# Designing a minibinder against human thioredoxin-like protein 4B

Target sequence: MSFLLPKLTSKKEVDQAIKSTAEKVLVLRFGRDEDPVCLQLDDILSKTSSDLSKMAAIYLVDVDQTAVYTQYFDISYIPSTVFFFNGQHMKVDYGSPDHTKFVGSFKTKQDFIDLIEVIYRGAMRGKLIVQSPIDPKNIPKYDLLYQDI

Starting binder: SRLARLVEVFKEFVAEFVAEADPQSAKDARKIGKKALRHAKKLTNLDDLELLFLRALDKIKSNVAGDPRLTKVIESLMQRLQDAYERIKAEN

Predicted structure:
Amino acid sequence: MSFLLPKLTSKKEVDQAIKSTAEKVLVLRFGRDEDPVCLQLDDILSKTSSDLSKMAAIYLVDVDQTAVYTQYFDISYIPSTVFFFNGQHMKVDYGSPDHTKFVGSFKTKQDFIDLIEVIYRGAMRGKLIVQSPIDPKNIPKYDLLYQDI
Amino acid sequence: SRLARLVEVFKEFVAEFVAEADPQSAKDARKIGKKALRHAKKLTNLDDLELLFLRALDKIKSNVAGDPRLTKVIESLMQRLQDAYERIKAEN
């Protein structure tokens, strides 16, 4: 069934995906399979992966087994999604301070599709950063730290 | 509720696998099933619940990859889970 995306469970496997994915947007979702927000995101990713297969390769990364990358990308919240093209980290301006990763889930499948198209086209033109096409209202917001106090 | 019905289907399917499995595979399957059911309590979306349970059954499948009979059993259960999900989803 198309619902089961490939998983990466070690630094070595992530390294290999980065090295071996050519001429496609590599999509790395860092998270846990049982997390409710990860499940929301993973549903969108699985339902769009076939239609995007010429532009993107999508992998689920176990955040607990890839600590080097979790630290490298400063992953404090899950899911966090990181993009590569031809071995280069692709940055995206979502209208937020962090351009290195997308945190949370997309509101719609179309938002994810549109984002991949923009990243792909930008990367093919040699860009390392692109502007998100997603309506800023639909980008997840995070509570300020002191709100928990 | 639709969520409760799918939970019961999953419980039944884990029990069916356990009944067919050797003791170690049955122990592993019970552990995987219990963990999935614990996480299921946090979910309010039927699509998410089906994905959670399908992943749990796939993990059971990977644990018995060297046994063709048990592989067929679990693959049948995975298909039946998807069929049950579709029936439950279609009821409004």
């Amino acid at each position: 069934m198309s619902f089961l995306l490939p998983k990466l469970t070690s630094k070595k496997e992530v390294d290999q995906a980065i090295k071996s994915t050519a001429e496609k947007v590599l999509v790395l979702r860092f998270g846990r399979d049982e997390d409710p927000v990860c499940l929301q995101l993973d549903d969108i990713l699985s339902k769009t992966s076939s239609d995007l297969s010429k532009m993107a390769a999508i992998y689920l990364v176990d955040v607990d087994q890839t600590a080097v990358y979790t630290q490298y990308f400063d992953i404090s919240y899950i899911p966090s999604t990181v993009f590569f093209f031809n071995g280069q980290h692709m940055k995206v301006d979502y209208g937020s301070p962090d351009h290195t990763k997308f945190v949370g889930s997309f509101k719609t499948k179309q938002d994810f599709i549109d984002l991949i198209e923009v990243i792909y086209r930008g990367a093919m033109r040699g860009k390392l950063i692109v502007q998100s096409p997603i309506d800023p209202k639909n980008i997840p917001k995070y509570d300020l730290l002191y709100q928990d106090i | 509720s639709r969520l409760a019905r799918l939970v019961e289907v999953f419980k039944e399917f884990v029990a069916e696998f356990v009944a067919e499995a050797d003791p170690q595979s049955a122990k592993d399957a019970r552990k995987i099933g219990k963990k999935a059911l614990r996480h299921a309590k946090k979910l309010t979306n039927l699509d998410d619940l089906e994905l959670l349970f399908l992943r749990a059954l796939d993990k059971i499948k990977s644990n018995v990859a060297g046994d063709p009979r048990l592989t067929k059993v679990i693959e049948s259960l995975m298909q039946r889970l998807q069929d049950a999900y579709e029936r439950i989803k279609a009821e409004n």

All structures and outcomes here are computed predictions, not measurements, and real binding may differ.

## Binder position 55 and its neighbours on helix 3

The first variant combined Ala19Arg in binder helix 1 with Arg55Tyr in helix 3, and predicted binding was reduced. Neither it nor the starting design could be placed reliably on the target, so contacts could not explain the loss.

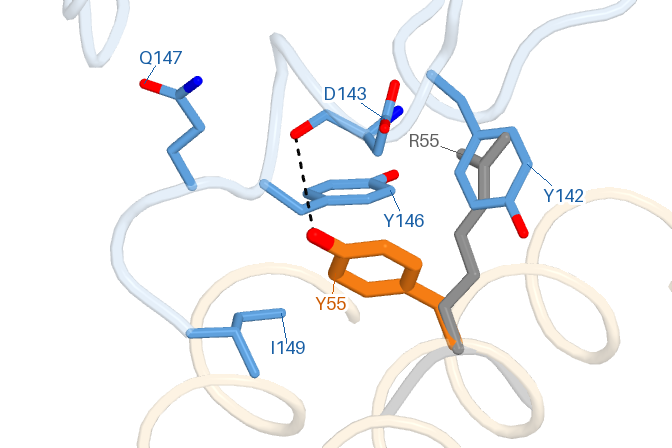
Arg55Tyr (old side chain gray, new orange) with target Tyr142, Asp143 and Tyr146 (blue), the old binder overlaid on the new pose. Here and below, any dashes link polar atoms that lie close in one sampled model; only those that persist from model to model count as bonds in the text.

Pairing Arg55Tyr with Asp58Asn was also predicted to weaken binding. Helix 3 gave up two opposite charges, and the binder's placement stayed uncertain.

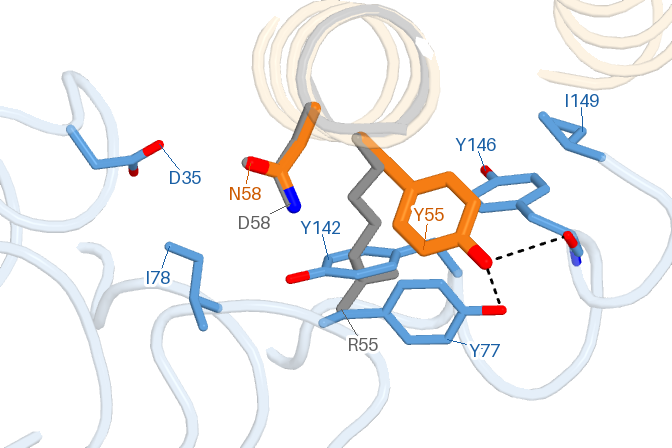
Arg55Tyr and Asp58Asn with target Tyr77, Tyr142 and Tyr146, the old binder overlaid on the new pose.

Glu50Phe with Arg55Lys left predicted binding unchanged. Trading an acid for an aromatic ring while keeping position 55 positive produced no dependable pose, and the edits were set aside.

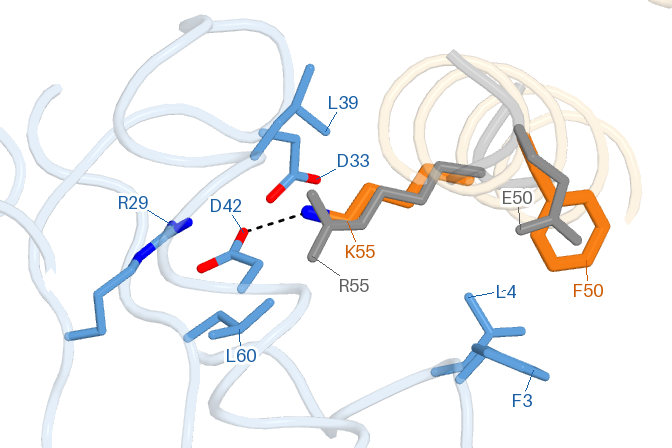
Glu50Phe and Arg55Lys with target Phe3, Leu4, Asp33 and Asp42.

Leu51Tyr with Arg55Tyr was predicted to impair binding. The two rings sat a helical turn apart, but where they might meet the target was unclear.

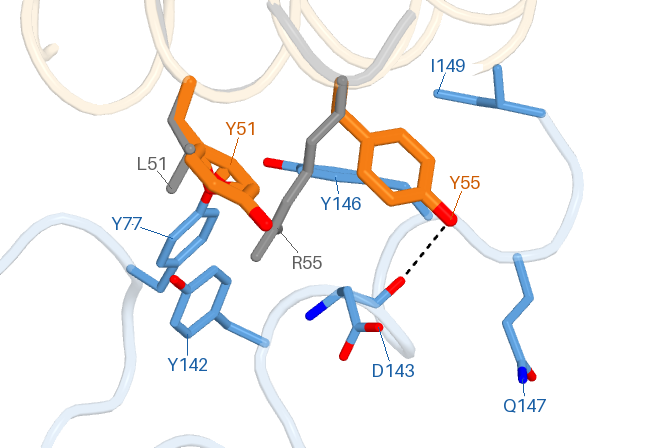
Leu51Tyr and Arg55Tyr with target Tyr77, Tyr142 and Tyr146, the old binder overlaid on the new pose.

The combination of Lys42Ile in helix 2 with Asp48Gln and Arg55Phe in helix 3 was predicted to be damaging. Removing these charges gave no trustworthy contacts to interpret, and the starting sequence remained the best design so far.

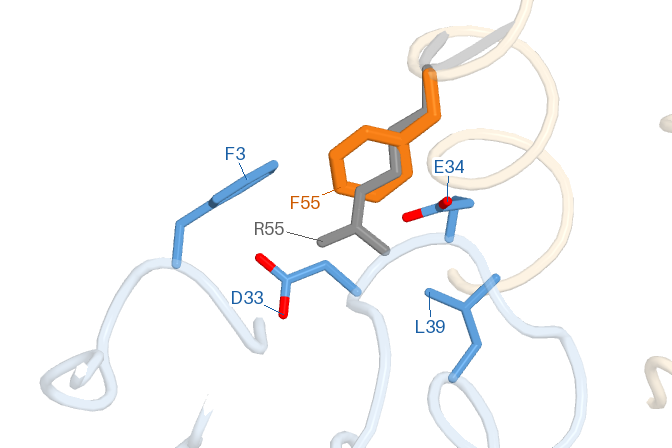
Arg55Phe with target Phe3, Asp33, Glu34 and Leu39, the old binder overlaid on the new pose.

## Binder helices 2 and 3 and the loop between them

The next variant carried Lys35Arg in helix 2 and Asp48His in helix 3, and predicted binding was greatly improved. The binder now had a well-defined position. Its Arg35 formed a salt bridge with target Glu34, while His48 rested against target Leu39, Gln40 and Asp43.

An aspartate at 48 would plausibly be repelled by target Asp43, whereas histidine offers a mostly neutral ring for packing. Arginine keeps lysine's charge but reaches slightly further. Neither edit was tested alone, so the credit could not be divided, and both were carried forward.

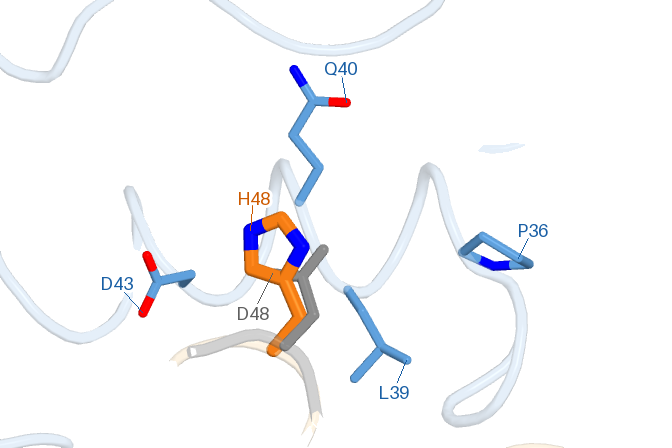
Asp48His with target Pro36, Leu39, Gln40 and Asp43.

On this background, Arg35Tyr, Leu43Val and Arg55His were together predicted to weaken binding slightly. Tyr35 kept hold of target Glu34 through a hydrogen bond and packing, but without a salt bridge. In the binder's loop, Leu43 had covered target Pro36 and Leu39, while the shorter valine only grazed Leu39.

Binder Arg55 had formed a salt bridge with target Asp42 and a hydrogen bond to the backbone of Asp33; His55 simply lay against target Leu4 and Asp33. These losses may have been cushioned by the removal of two like-charge pairings, binder Arg55 near target Arg29 and binder Lys89 near target Lys47.

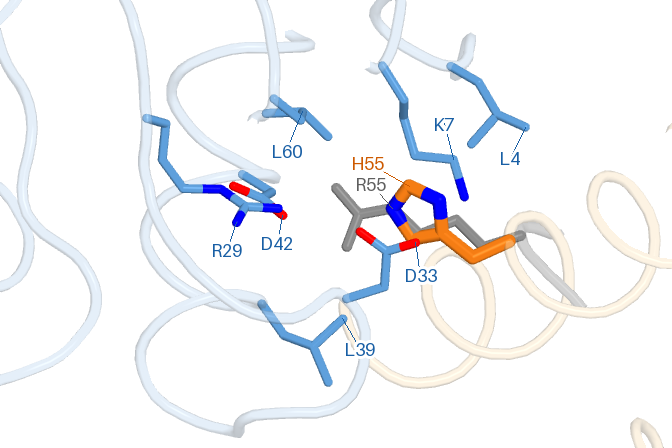
Arg55His with target Leu4, Arg29, Asp33 and Asp42.

With Lys42Tyr, Leu54Trp and Asp58Trp, predicted binding was sharply reduced. Binder Lys42 had leaned on target Pro36, and Leu54 and Asp58 on target Leu4. With large aromatics at all three positions, the binder could no longer be placed reliably. Crowding is a reasonable guess, though no single edit could be blamed.

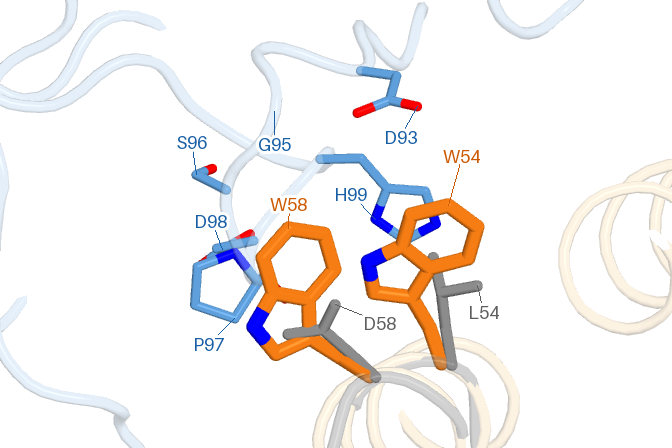
Leu54Trp and Asp58Trp with target Asp93, Pro97 and His99, the old binder overlaid on the new pose.

A variant with His39Asn, His48Gly and Arg80Gln was predicted to impair binding. Asn39 in helix 2 preserved the packing against target Glu34 and added a hydrogen bond, while position 80 in helix 4 had no lasting contact before or after. Gly48 lost target Gln40 and Asp43 and scarcely reached Leu39.

Glycine has no side chain to pack and tends to destabilize helices, making it the likeliest culprit. New contacts elsewhere, including a hydrogen bond from binder Tyr85 to target Lys47, evidently did not compensate.

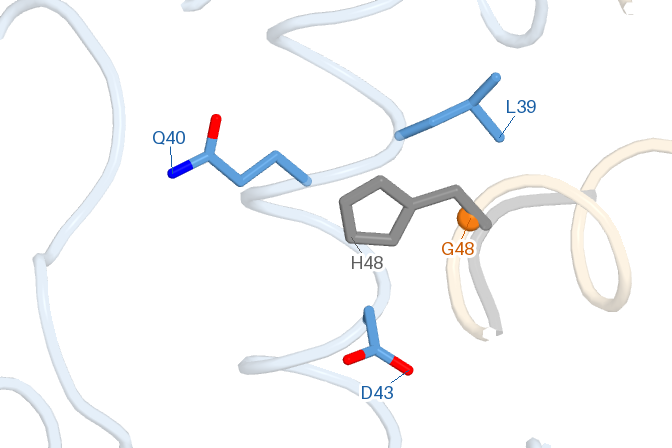
His48Gly with target Leu39, Gln40 and Asp43.

Asp28Asn, Glu50Gly and Ala84Ser were predicted to be tolerated, without a gain. Binder positions 28 and 84, in helices 2 and 4, made no consistent target contact in either form. Gly50 gave up only a glancing touch on target Ser2, and binder Gln82 gained packing against target Phe3. Helix 3 could thus accept a glycine where little contact was at stake.

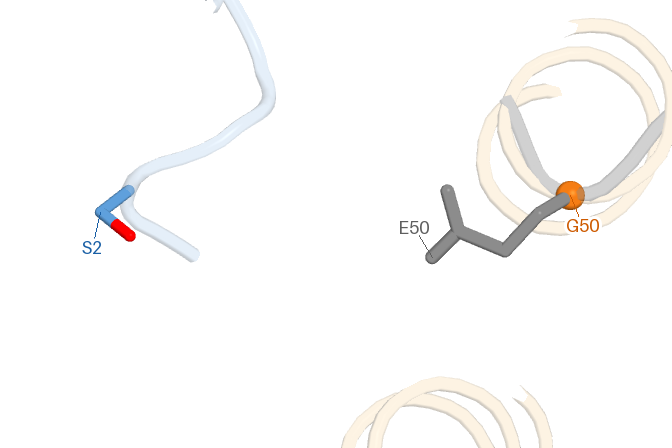
Glu50Gly with target Ser2.

Predicted binding was unchanged by Arg35Lys with His39Asn. Lysine maintained the salt bridge to target Glu34, and asparagine sat against that residue as histidine had. This suggests that either positive side chain serves at 35 and, indirectly, that Asp48His mattered more in the earlier large gain.

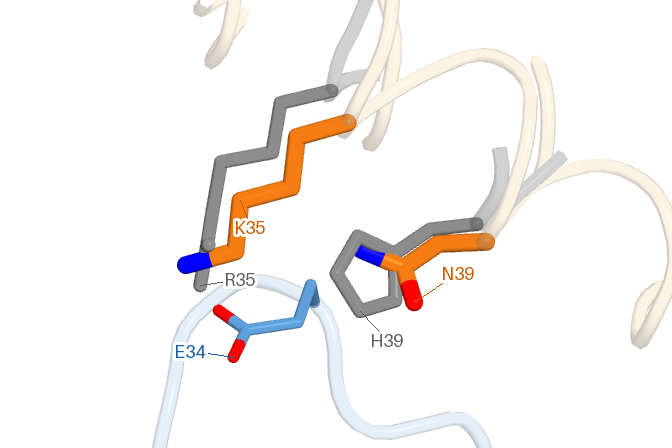
Arg35Lys and His39Asn with target Glu34.

Arg35Leu with Leu43Tyr was predicted to be severely damaging. Leu35 lost the salt bridge to target Glu34 and found no stable partner. Tyr43 still covered target Pro36 and Leu39 and added a hydrogen bond to the Glu34 backbone, while binder Leu51 picked up target Phe3.

Losing the polar side chain at 35 may explain the drop, although the bulkier loop residue could also have contributed. The best design so far still carried only Lys35Arg and Asp48His.

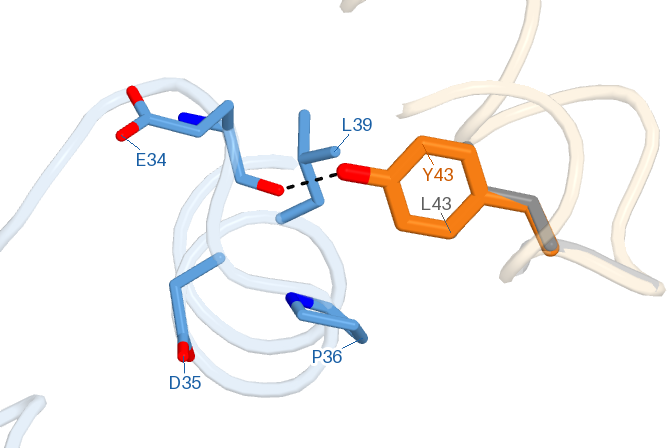
Leu43Tyr with target Glu34, Asp35, Pro36 and Leu39.

## Binder positions 48 and 55, facing target Leu39 to Asp43

His48Thr with Arg55Lys was predicted to strengthen binding. Thr48 stayed against target Leu39 and Gln40 but no longer reached Asp43. Where Arg55 had formed a salt bridge only with target Asp42, Lys55 bridged both Asp33 and Asp42 and lay along Leu39. It lost the backbone hydrogen bond and remained near the positive target Arg29. Binder Gln82 also met target Phe3.

Pairing with both acids may have driven the gain, but the threonine's share was unknown. Both edits entered the best design so far.

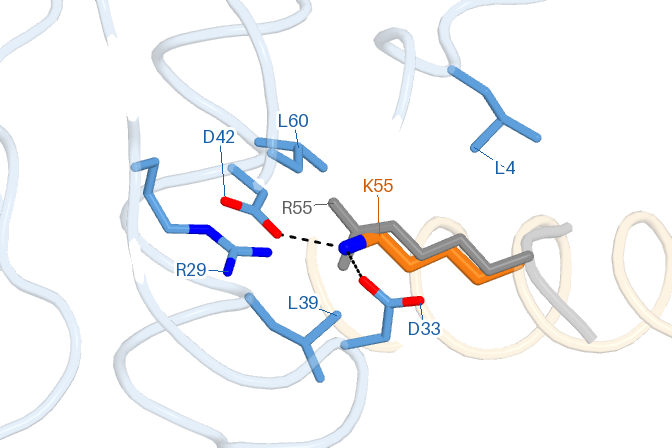
Arg55Lys with target Arg29, Asp33, Leu39 and Asp42.

Thr48His, Lys55Tyr and Pro68Ala were then predicted to improve binding slightly. His48 regained target Asp43, while binder Leu51 lost touch with it. Position 68 in helix 4 made no regular contact with either side chain. Tyr55 traded the salt bridges for a hydrogen bond to target Asp42 and nestled among target Leu4, Lys7, Asp33, Leu39, Asp42 and Leu60.

Tyrosine seems suited to this mixed surface, offering a ring to the leucines, a hydroxyl to the acid and no charge to repel Arg29. It had also appeared in early variants with reduced predicted binding, so its value probably depends on the rest of the interface. All three edits were kept.

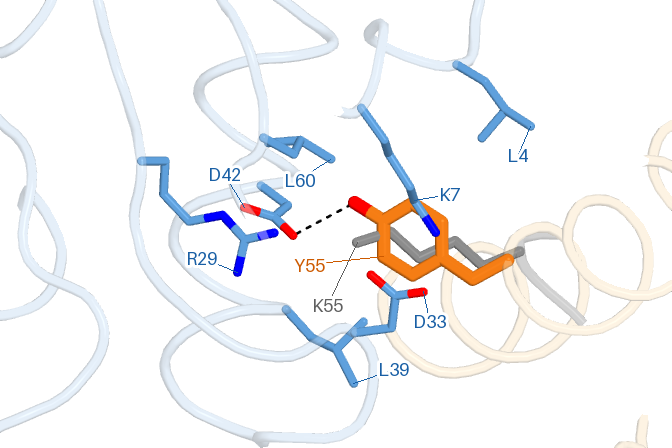
Lys55Tyr with target Leu4, Lys7, Asp33, Leu39, Asp42 and Leu60.

Leu3Met, His48Thr and Tyr55Lys left predicted binding essentially unchanged. Position 3 in binder helix 1 had no steady partner either way, Thr48 let go of target Asp43, and Lys55 exchanged broad packing for salt bridges to target Asp33 and Asp42. Binder Lys59 also gained a salt bridge with target Glu34, while Leu51 and Leu54 reached target Asp43 and Met1, respectively. The two pairings at 48 and 55 therefore looked closely matched, and the best design so far was retained.

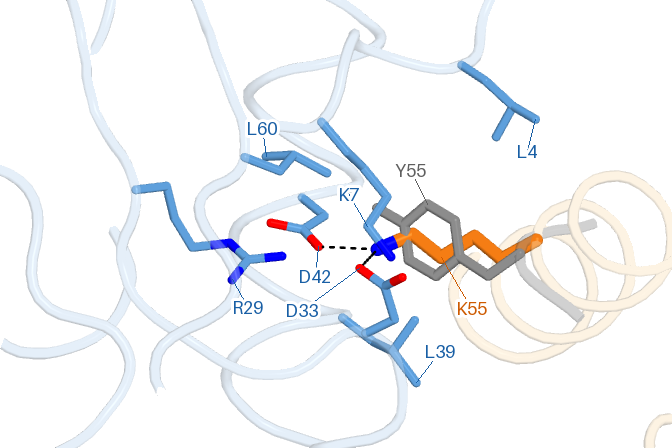
Tyr55Lys with target Arg29, Asp33, Leu39 and Asp42.

With His48Ser and Tyr55Arg, predicted binding was reduced. The small Ser48 only skimmed target Leu39 and Gln40. Arg55 recovered its salt bridge to target Asp42 and its hydrogen bond to the Asp33 backbone, but gave up the leucine contacts and put a positive charge back beside Arg29. Thinner packing at both positions probably outweighed gains elsewhere, which included hydrogen bonds from binder His39 to target Glu34 and from binder Glu50 to target Ser2.

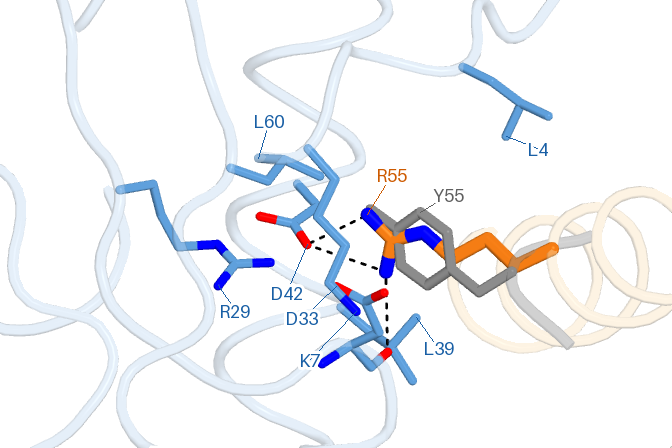
Tyr55Arg with target Leu4, Arg29, Asp33, Asp42 and Leu60.

## The whole interface

The best design overall came from the variant with Thr48His, Lys55Tyr and Pro68Ala. It differed from the start by Lys35Arg, Asp48His, Arg55Tyr and Pro68Ala, with greatly improved predicted binding and a confidently modelled interface.

Final binder: SRLARLVEVFKEFVAEFVAEADPQSAKDARKIGKRALRHAKKLTNLDHLELLFLYALDKIKSNVAGDARLTKVIESLMQRLQDAYERIKAEN

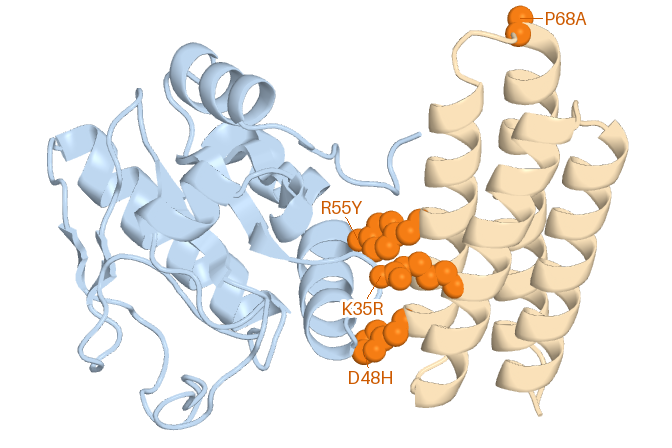
The final complex, with the target pale blue, the binder pale orange and side chains that differ from the start as orange spheres.

The predictions favor a binder that surrounds target Leu39 with packing groups while offering polar partners to the nearby acids. At binder position 48 they favor an uncharged side chain that reaches target Leu39 and Gln40, and at 55 one that engages both Asp42 and Leu39. His48 with Tyr55 did this, as did Thr48 with Lys55. Facing target Glu34, they favor arginine or lysine at 35, with histidine or asparagine at 39.

Around these positions, binder Leu43, Leu51 and Leu52 enclosed target Leu39, and binder Asp47 formed a salt bridge with target Lys47. Binder Leu54, Asp58, Met78 and Gln82 lay against the target's N-terminal residues.

The warnings all come from combined edits, so each is an inference. The predictions disfavor aspartate or a very small residue at 48, loss of the positive charge at 35 together with replacement of Leu43, and bulky aromatics introduced at 42, 54 and 58 at once.